The starting design was an 83-residue minibinder of two helices, set against a trimeric autotransporter adhesin from Vibrio breoganii, a protein with a YadA-like C-terminal membrane anchor domain.

Target sequence: MENKANLERQDVQVKANARAANANSQGVTENANHSLENRAMVERNEATLAEHKHTLDAHTQTLRNQQKQVANANDHATHAEAMAQQNRAMVEQNSEKVAQNSADLQDLREDFEQMAKNVDGAYAESAAFAGLVDPYGVGKFAVTAAVGYHGDAQAVAVGVGERFTENFTAKLGGAYDTATESMSAYAGVGYEF

Starting design: NNLSKSERKELARQAKRKERKRKRYKAFKANAKAQHESIMDILRALLALASGDPKAQGGILKMMKIATDVHDAYIKFLEAKIA

Modelled complex:
Amino acid sequence: MENKANLERQDVQVKANARAANANSQGVTENANHSLENRAMVERNEATLAEHKHTLDAHTQTLRNQQKQVANANDHATHAEAMAQQNRAMVEQNSEKVAQNSADLQDLREDFEQMAKNVDGAYAESAAFAGLVDPYGVGKFAVTAAVGYHGDAQAVAVGVGERFTENFTAKLGGAYDTATESMSAYAGVGYEF
Amino acid sequence: NNLSKSERKELARQAKRKERKRKRYKAFKANAKAQHESIMDILRALLALASGDPKAQGGILKMMKIATDVHDAYIKFLEAKIA
């Protein structure tokens, strides 16, 4: 009776240990599967990090290229601004030269208009001289006057003279005109044979 | 200092025009003096040729007096324009 009871107790304990060993074996297998899954995730994360590094390196290169382009564009803008300032200074200087040339042209126009008046005055004075009457009485002192016109110019002439002998006459005269406010004069002698 | 740049330029242009007119009248004065001297030289030569003819000399002296009086009046006119 005692040996049979001991064998039954050992059989129960052997089966309990076998069930515990199987449960531990399942737990080890589950942990091994989780470890493989974790390793697969770590490897995928490492691959993702490597790809991110490649992308960051490419972006860094792009940013360096963009910095060069911005620096170059800024240099061109600075040069263009300097050229614009020089052009503004030249335009201002040219504007002053144009104003001076306009004033000089006005002065030249005034001089030309005065010269045109001088020509009209000269013709008016010549016409007035042509109107003066010569002395014809021997021994008589003569005073003569005439007027002349040309364009807008008016002139007056006065002459004096004497026929000293039947053969000899001298005269002189002057004219003044309103266009030039100037005076011309003549002196003349004549001998008759 | 109290005048604008435009006002200073206008005053300078006015002064320039006034000075041009003075130069013109000064030239007339110089020309008139040279012309009068030439006329008086001719009349003095005629006076010498009329030596011994008091009536002819009297007419020439009248011409010299009238020419000088007109000349003096014109010089005074020009001097007033220059002043």

All structures and binding outcomes described here were computed, and none was measured.

The binder's first helix ran along an acidic helical stretch of the target, where its Lys16 and Arg20 formed salt bridges with the target's Asp107, and Arg20 also reached Glu110 and Asp111. The second helix lay across the target's strands, from Phe141 and Phe164 to Glu181 and Met183.

The first variant, F28N, replaced a binder phenylalanine that rested on the target's Ser182. It was predicted to enhance affinity and became the working design. Asn28 only grazed Thr180, Glu181 and Ser182, while the binder's Arg24 traded hydrogen bonds with Asn118 and the Thr180 backbone for one with Gln114. This polar patch may suit a polar side chain better than a bare aromatic ring.

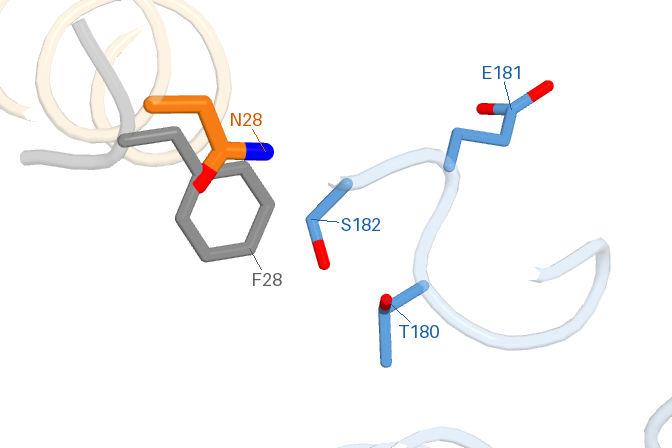
F28N beside the target's Thr180, Glu181 and Ser182, with the old side chain gray, the new one orange and target residues blue. Only one of the repeated predictions is pictured each time, with dashes for its possible hydrogen bonds; the text goes by what most predictions agree on, which may be fewer bonds.

Y74W changed a tyrosine that lay against the target's Ser182 and Met183 and hydrogen-bonded to the backbone of Glu181 and Met183. The mutation was predicted to destabilize the complex severely. Tryptophan kept the packing and reached the target's Tyr176, but made neither hydrogen bond. A tyrosine hydroxyl can both donate and accept such bonds, and the larger ring apparently could not make up for losing it.

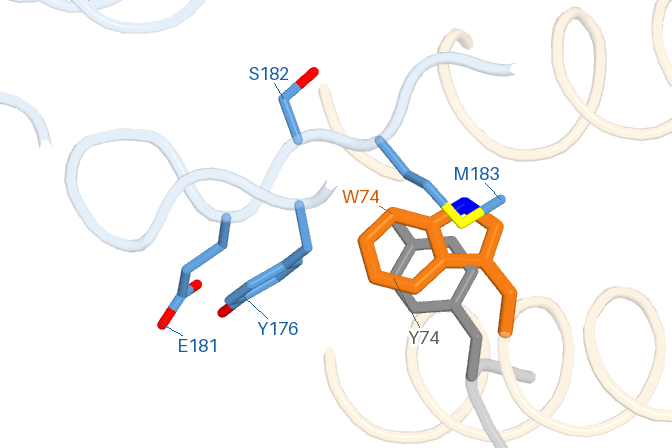
Y74W with the target's Tyr176, Glu181, Ser182 and Met183.

M63Y with Y74I altered the same tyrosine along with a methionine nestled among the target's Phe141, Val160, Gly161 and Glu162. Carrying both, the binder was expected to bind far worse than the working design. It could not be placed reliably on the target, so its contacts were unknown. Isoleucine has no hydroxyl, and a rigid ring may fit poorly where methionine could bend, but the two effects were not separated.

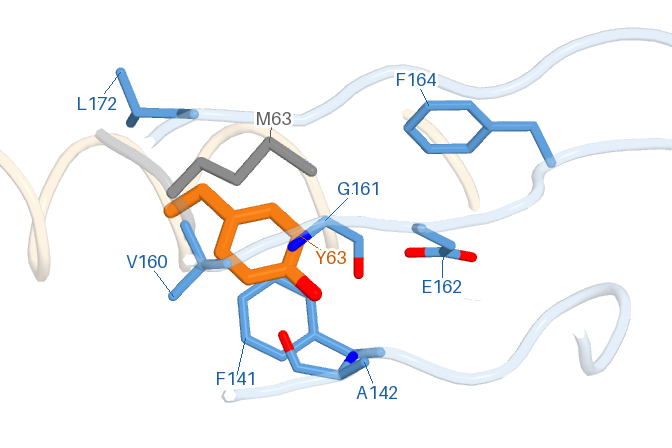
M63Y, overlaid on the earlier design's pose, near the target's Phe141, Val160, Gly161, Glu162 and Leu172.

R17N replaced an arginine that just brushed the target's Glu110. It left the binder about equally good in the prediction and was not kept. Asparagine brushed the same residue, suggesting that this charge added little.

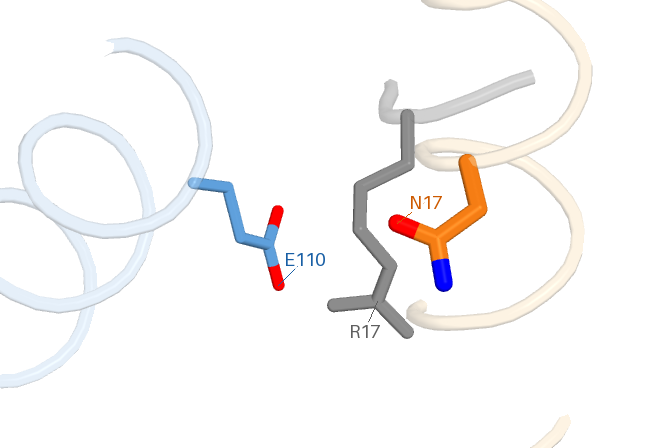
R17N next to the target's Glu110.

K9L and M63S paired a lysine that had no lasting target contact with the methionine over the target's Phe141 and Val160. The variant was predicted to lower affinity. Leu9 stayed clear of the target, Ser63 hardly reached Phe141 and Val160, and the binder's Ile39, Ile42 and Leu46 lost their packing on the strands. Serine was probably too small and polar for this site, though it was not tested alone.

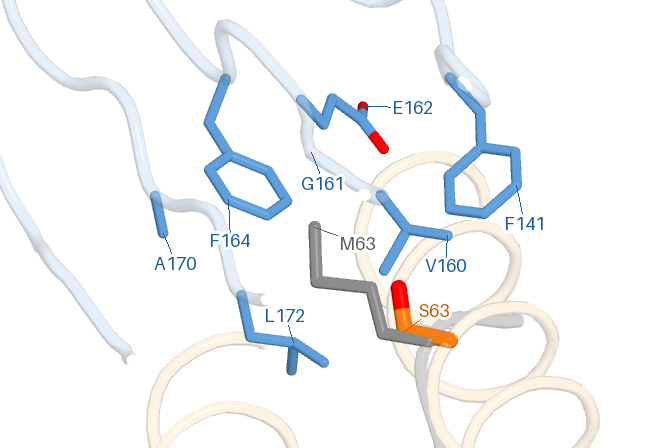
M63S among the target's Phe141, Val160, Gly161, Glu162 and Leu172.

K16N, R24S and V70A changed, respectively, the salt bridge to the target's Asp107, a residue hydrogen-bonded to Gln114 and a valine against Met183. The modelled outcome was a less stable complex. None of the shorter side chains held a contact, and the binder's Met63 slipped off Val160 and Glu162. Lost reach was a likely cause, but no single mutation could be blamed.

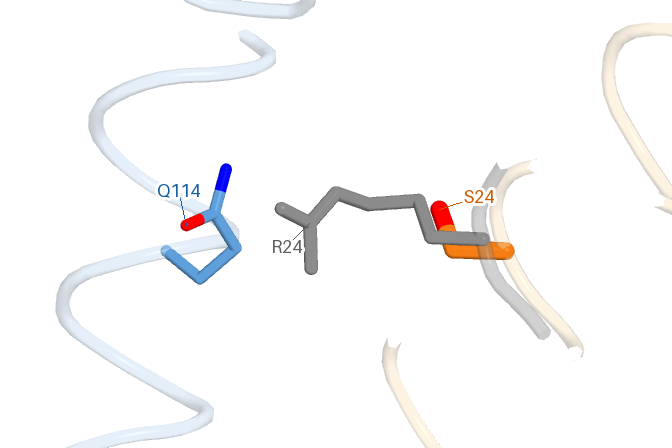
R24S opposite the target's Gln114.

R17L with Y74W revisited the arginine near the target's Glu110 and the tyrosine bonded to the Glu181 and Met183 backbone. With these, the binder was predicted to bind much worse. Leu17 grazed Glu110 as arginine had. Trp74 touched Tyr176 and Glu181 through Met183, again without hydrogen bonds. Since Y74W alone had done similar damage, it probably accounted for this result.

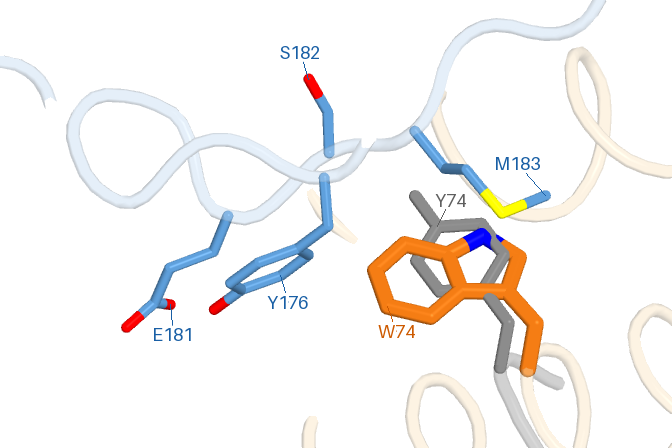
Y74W against the target's Tyr176, Glu181, Ser182 and Met183.

N28Y, I42T and L49M replaced the asparagine skimming the target's Thr180 through Ser182, an isoleucine on Ala187 and a leucine with no consistent contact. They made a stronger predicted binder, and all three entered the working design. Tyr28 lay against Ser182 and hydrogen-bonded to Asn118 and the Thr180 backbone. Thr42 stayed on Ala187, and Met49 remained unengaged. Tyrosine plausibly combined the packing of phenylalanine with the polarity of asparagine, although its share of the gain was not isolated.

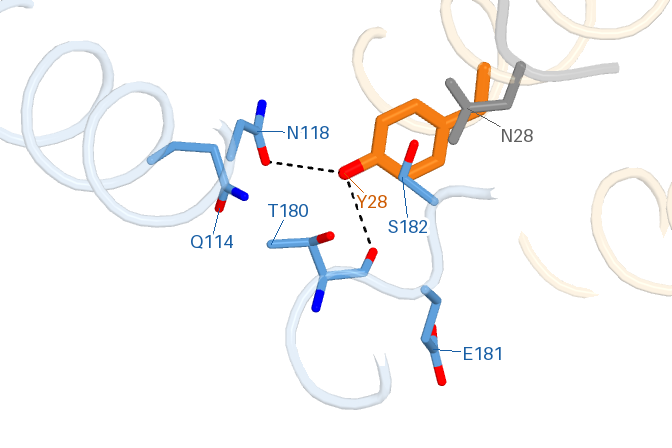
N28Y with the target's Gln114, Asn118, Thr180, Glu181 and Ser182.

K55S shortened a lysine that leaned on the target's loop residue Gly139. It was predicted to preserve affinity and was not adopted. Serine made only glancing contact with Glu162 and Phe164, so the loop contact seemed dispensable.

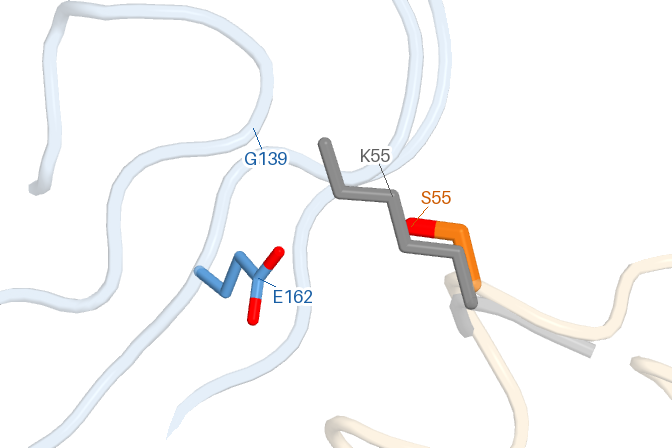
K55S near the target's Gly139 and Glu162.

L43D replaced a leucine in slight contact with the target's Ala187. The computed effect was to destabilize the complex. Aspartate sat against the target's Leu172, and the binder's Met63 regained Val160. Contacts were added, but pressing a carboxylate onto a hydrophobic surface likely cost more in lost hydration than they returned.

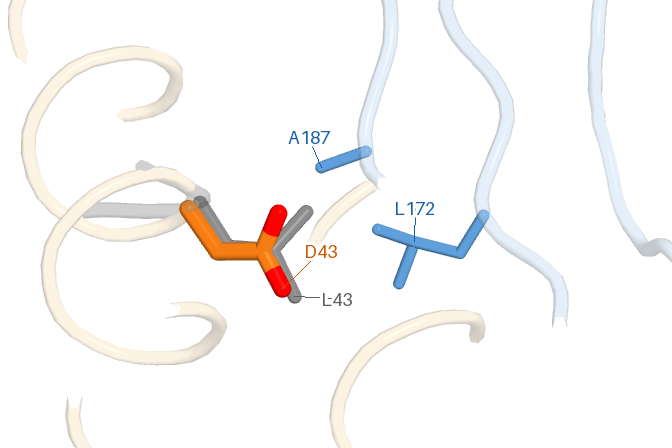
L43D beside the target's Leu172 and Ala187.

Q35Y and F77Y changed a glutamine lying on the target's Ser184 and Ala185 and a phenylalanine against Glu181. The binder carrying them was expected to bind far worse than the working design. No dependable binding pose emerged, so contacts could not explain the loss. Crowding by a ring at position 35 was one possibility, but either mutation could have been responsible.

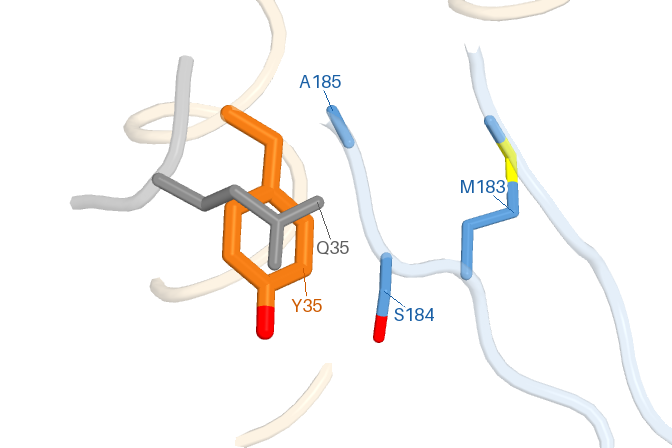
Q35Y by the target's Met183, Ser184 and Ala185.

K16E, Y25W and I39L altered the lysine paired with the target's Asp107, a tyrosine hydrogen-bonded to Glu181 and an isoleucine spanning Ala185, Tyr186 and Ala187. They left a much weaker binder in the prediction. Glu16 lost contact, Trp25 touched Glu181 without the hydrogen bond, and Leu39 only skimmed the strand. Putting a negative charge opposite an acidic helix was a likely contributor, though all three contacts had suffered.

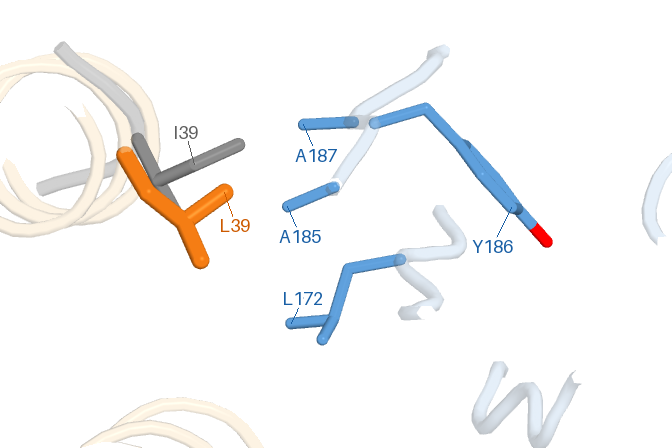
I39L over the target's Leu172, Ala185, Tyr186 and Ala187.

L46A and G59T changed a leucine resting on the target's Val189 and a glycine that scarcely reached Phe141, Glu162 and Phe164. The variant was predicted to raise affinity, and both mutations joined the working design. Thr59 fitted against all three of those residues and hydrogen-bonded to Glu162. Ala46 made only light contact, but the binder's Met49 now met Phe168 and Val189, and its Leu43 met Ala187, while Lys62 and Ile66 came off Phe141. Threonine may have filled a gap while the smaller alanine let the first helix settle; neither was tried alone.

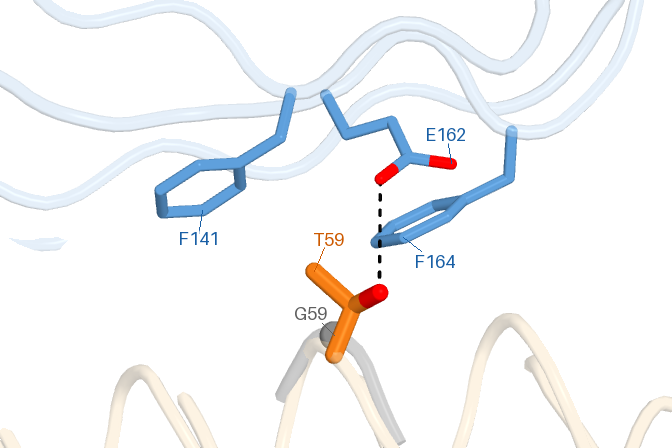
G59T among the target's Phe141, Glu162 and Phe164.

I39A trimmed the isoleucine on the target's Ala185 through Ala187. It left the predicted stability of the complex essentially unchanged and was not kept. Alanine just grazed Tyr186 and Ala187, while the binder's Tyr28 recovered a hydrogen bond to Asn118 that had lapsed. Bulk here seemed optional, which suggested that looser packing at position 39 was not the main trouble in the variant containing I39L.

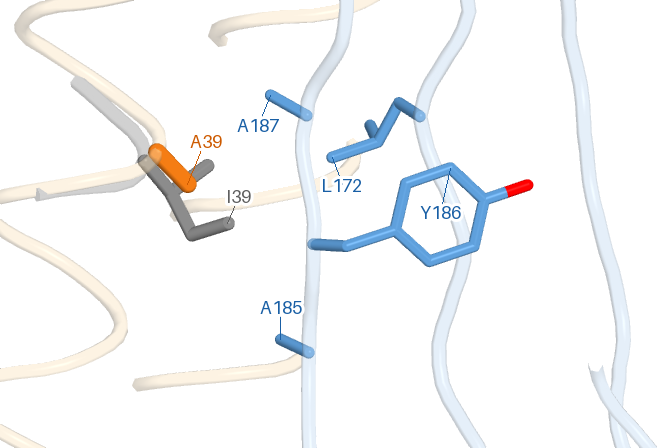
I39A over the target's Leu172, Ala185, Tyr186 and Ala187.

K26M and A67G replaced a lysine with no regular target contact and an alanine against the target's Leu172. With them, the binder was expected to bind much like the working design, which stayed as it was. Met26 found no partner and Gly67 hardly met Leu172, but the binder's Leu43 now lay against that leucine, perhaps compensating.

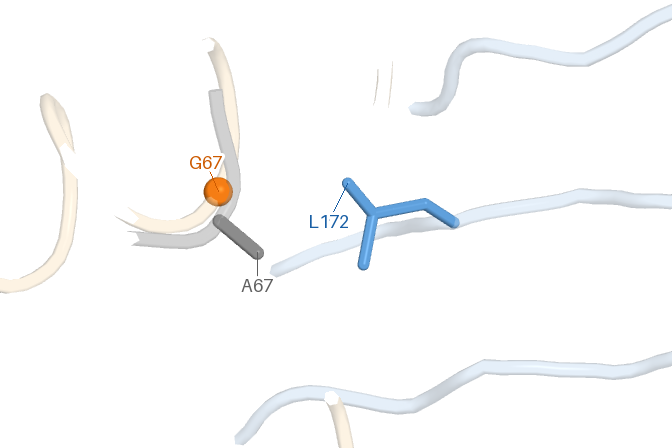
A67G facing the target's Leu172.

A46P and I60Q changed the alanine hovering near the target's Phe168, Ala170 and Val189 and an isoleucine against Phe164. They gave a far weaker predicted binder. Pro46 pressed on Phe168 and Val189, but the binder's Met49 lost Val189, its Gln35 lost Ser184, and Gln60 largely withdrew from Phe164. Proline lacks the backbone hydrogen a helix needs and may have distorted the first helix, while glutamine is a poorer hydrophobic partner than isoleucine. Either could explain the loss.

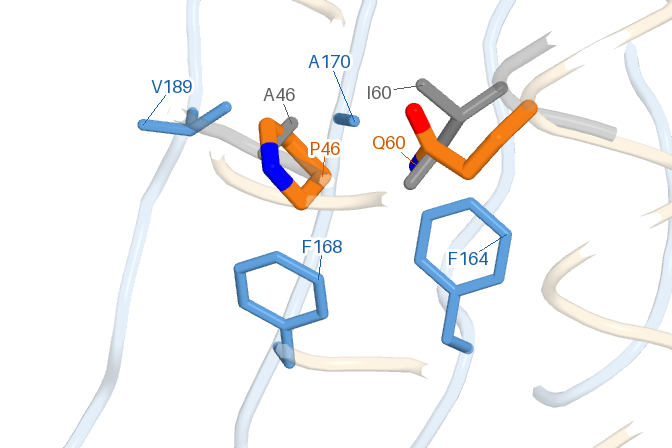
A46P and I60Q with the target's Phe164, Phe168, Ala170 and Val189.

The best design overall was the one reached with L46A and G59T. It differed from the start by F28Y, I42T, L46A, L49M and G59T, had a confidently modelled interface and was predicted to bind far better.

Final design: NNLSKSERKELARQAKRKERKRKRYKAYKANAKAQHESIMDTLRAALAMASGDPKAQGTILKMMKIATDVHDAYIKFLEAKIA

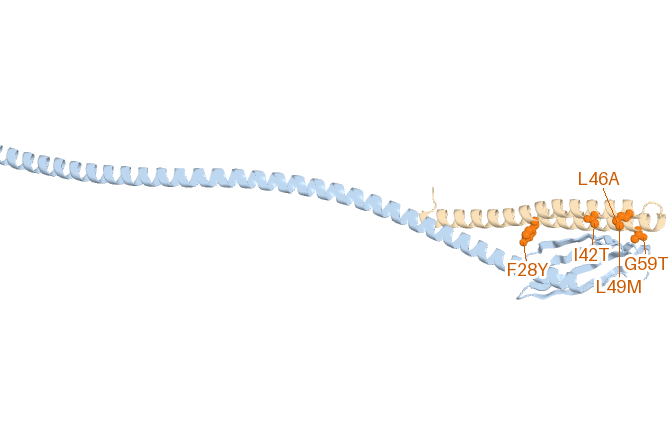
The whole final complex, with the target pale blue, the binder pale orange and the side chains that differ from the start as orange spheres.

For this target, the predictions favored a binder that matched three kinds of surface. Along the acidic helix they favored long basic side chains, with the binder's Lys16 and Arg20 facing Asp107, Glu110 and Asp111. Around the target's Thr180 through Met183 they favored tyrosines that both packed and hydrogen-bonded to the backbone, most clearly Tyr74 and probably Tyr28, with Tyr25 bonded to Glu181 nearby. Across the strands they favored moderately sized nonpolar residues: Met63 on the target's Phe141 and Leu172, Ile60 on Phe164, Met49 on Phe168 and Val189, and Val70 on Met183, together with a small residue at 46 and a threonine at 59 to engage Glu162.

Binder positions 17, 26, 39, 55 and 67 tolerated at least one substitution. The predictions argued most directly against tryptophan at 74 and aspartate at 43. From combined mutations only, they also disfavored serine or tyrosine at 63, glutamate at 16, shortening Lys16, Arg24 and Val70 together, tyrosines at both 35 and 77, and proline at 46 paired with glutamine at 60.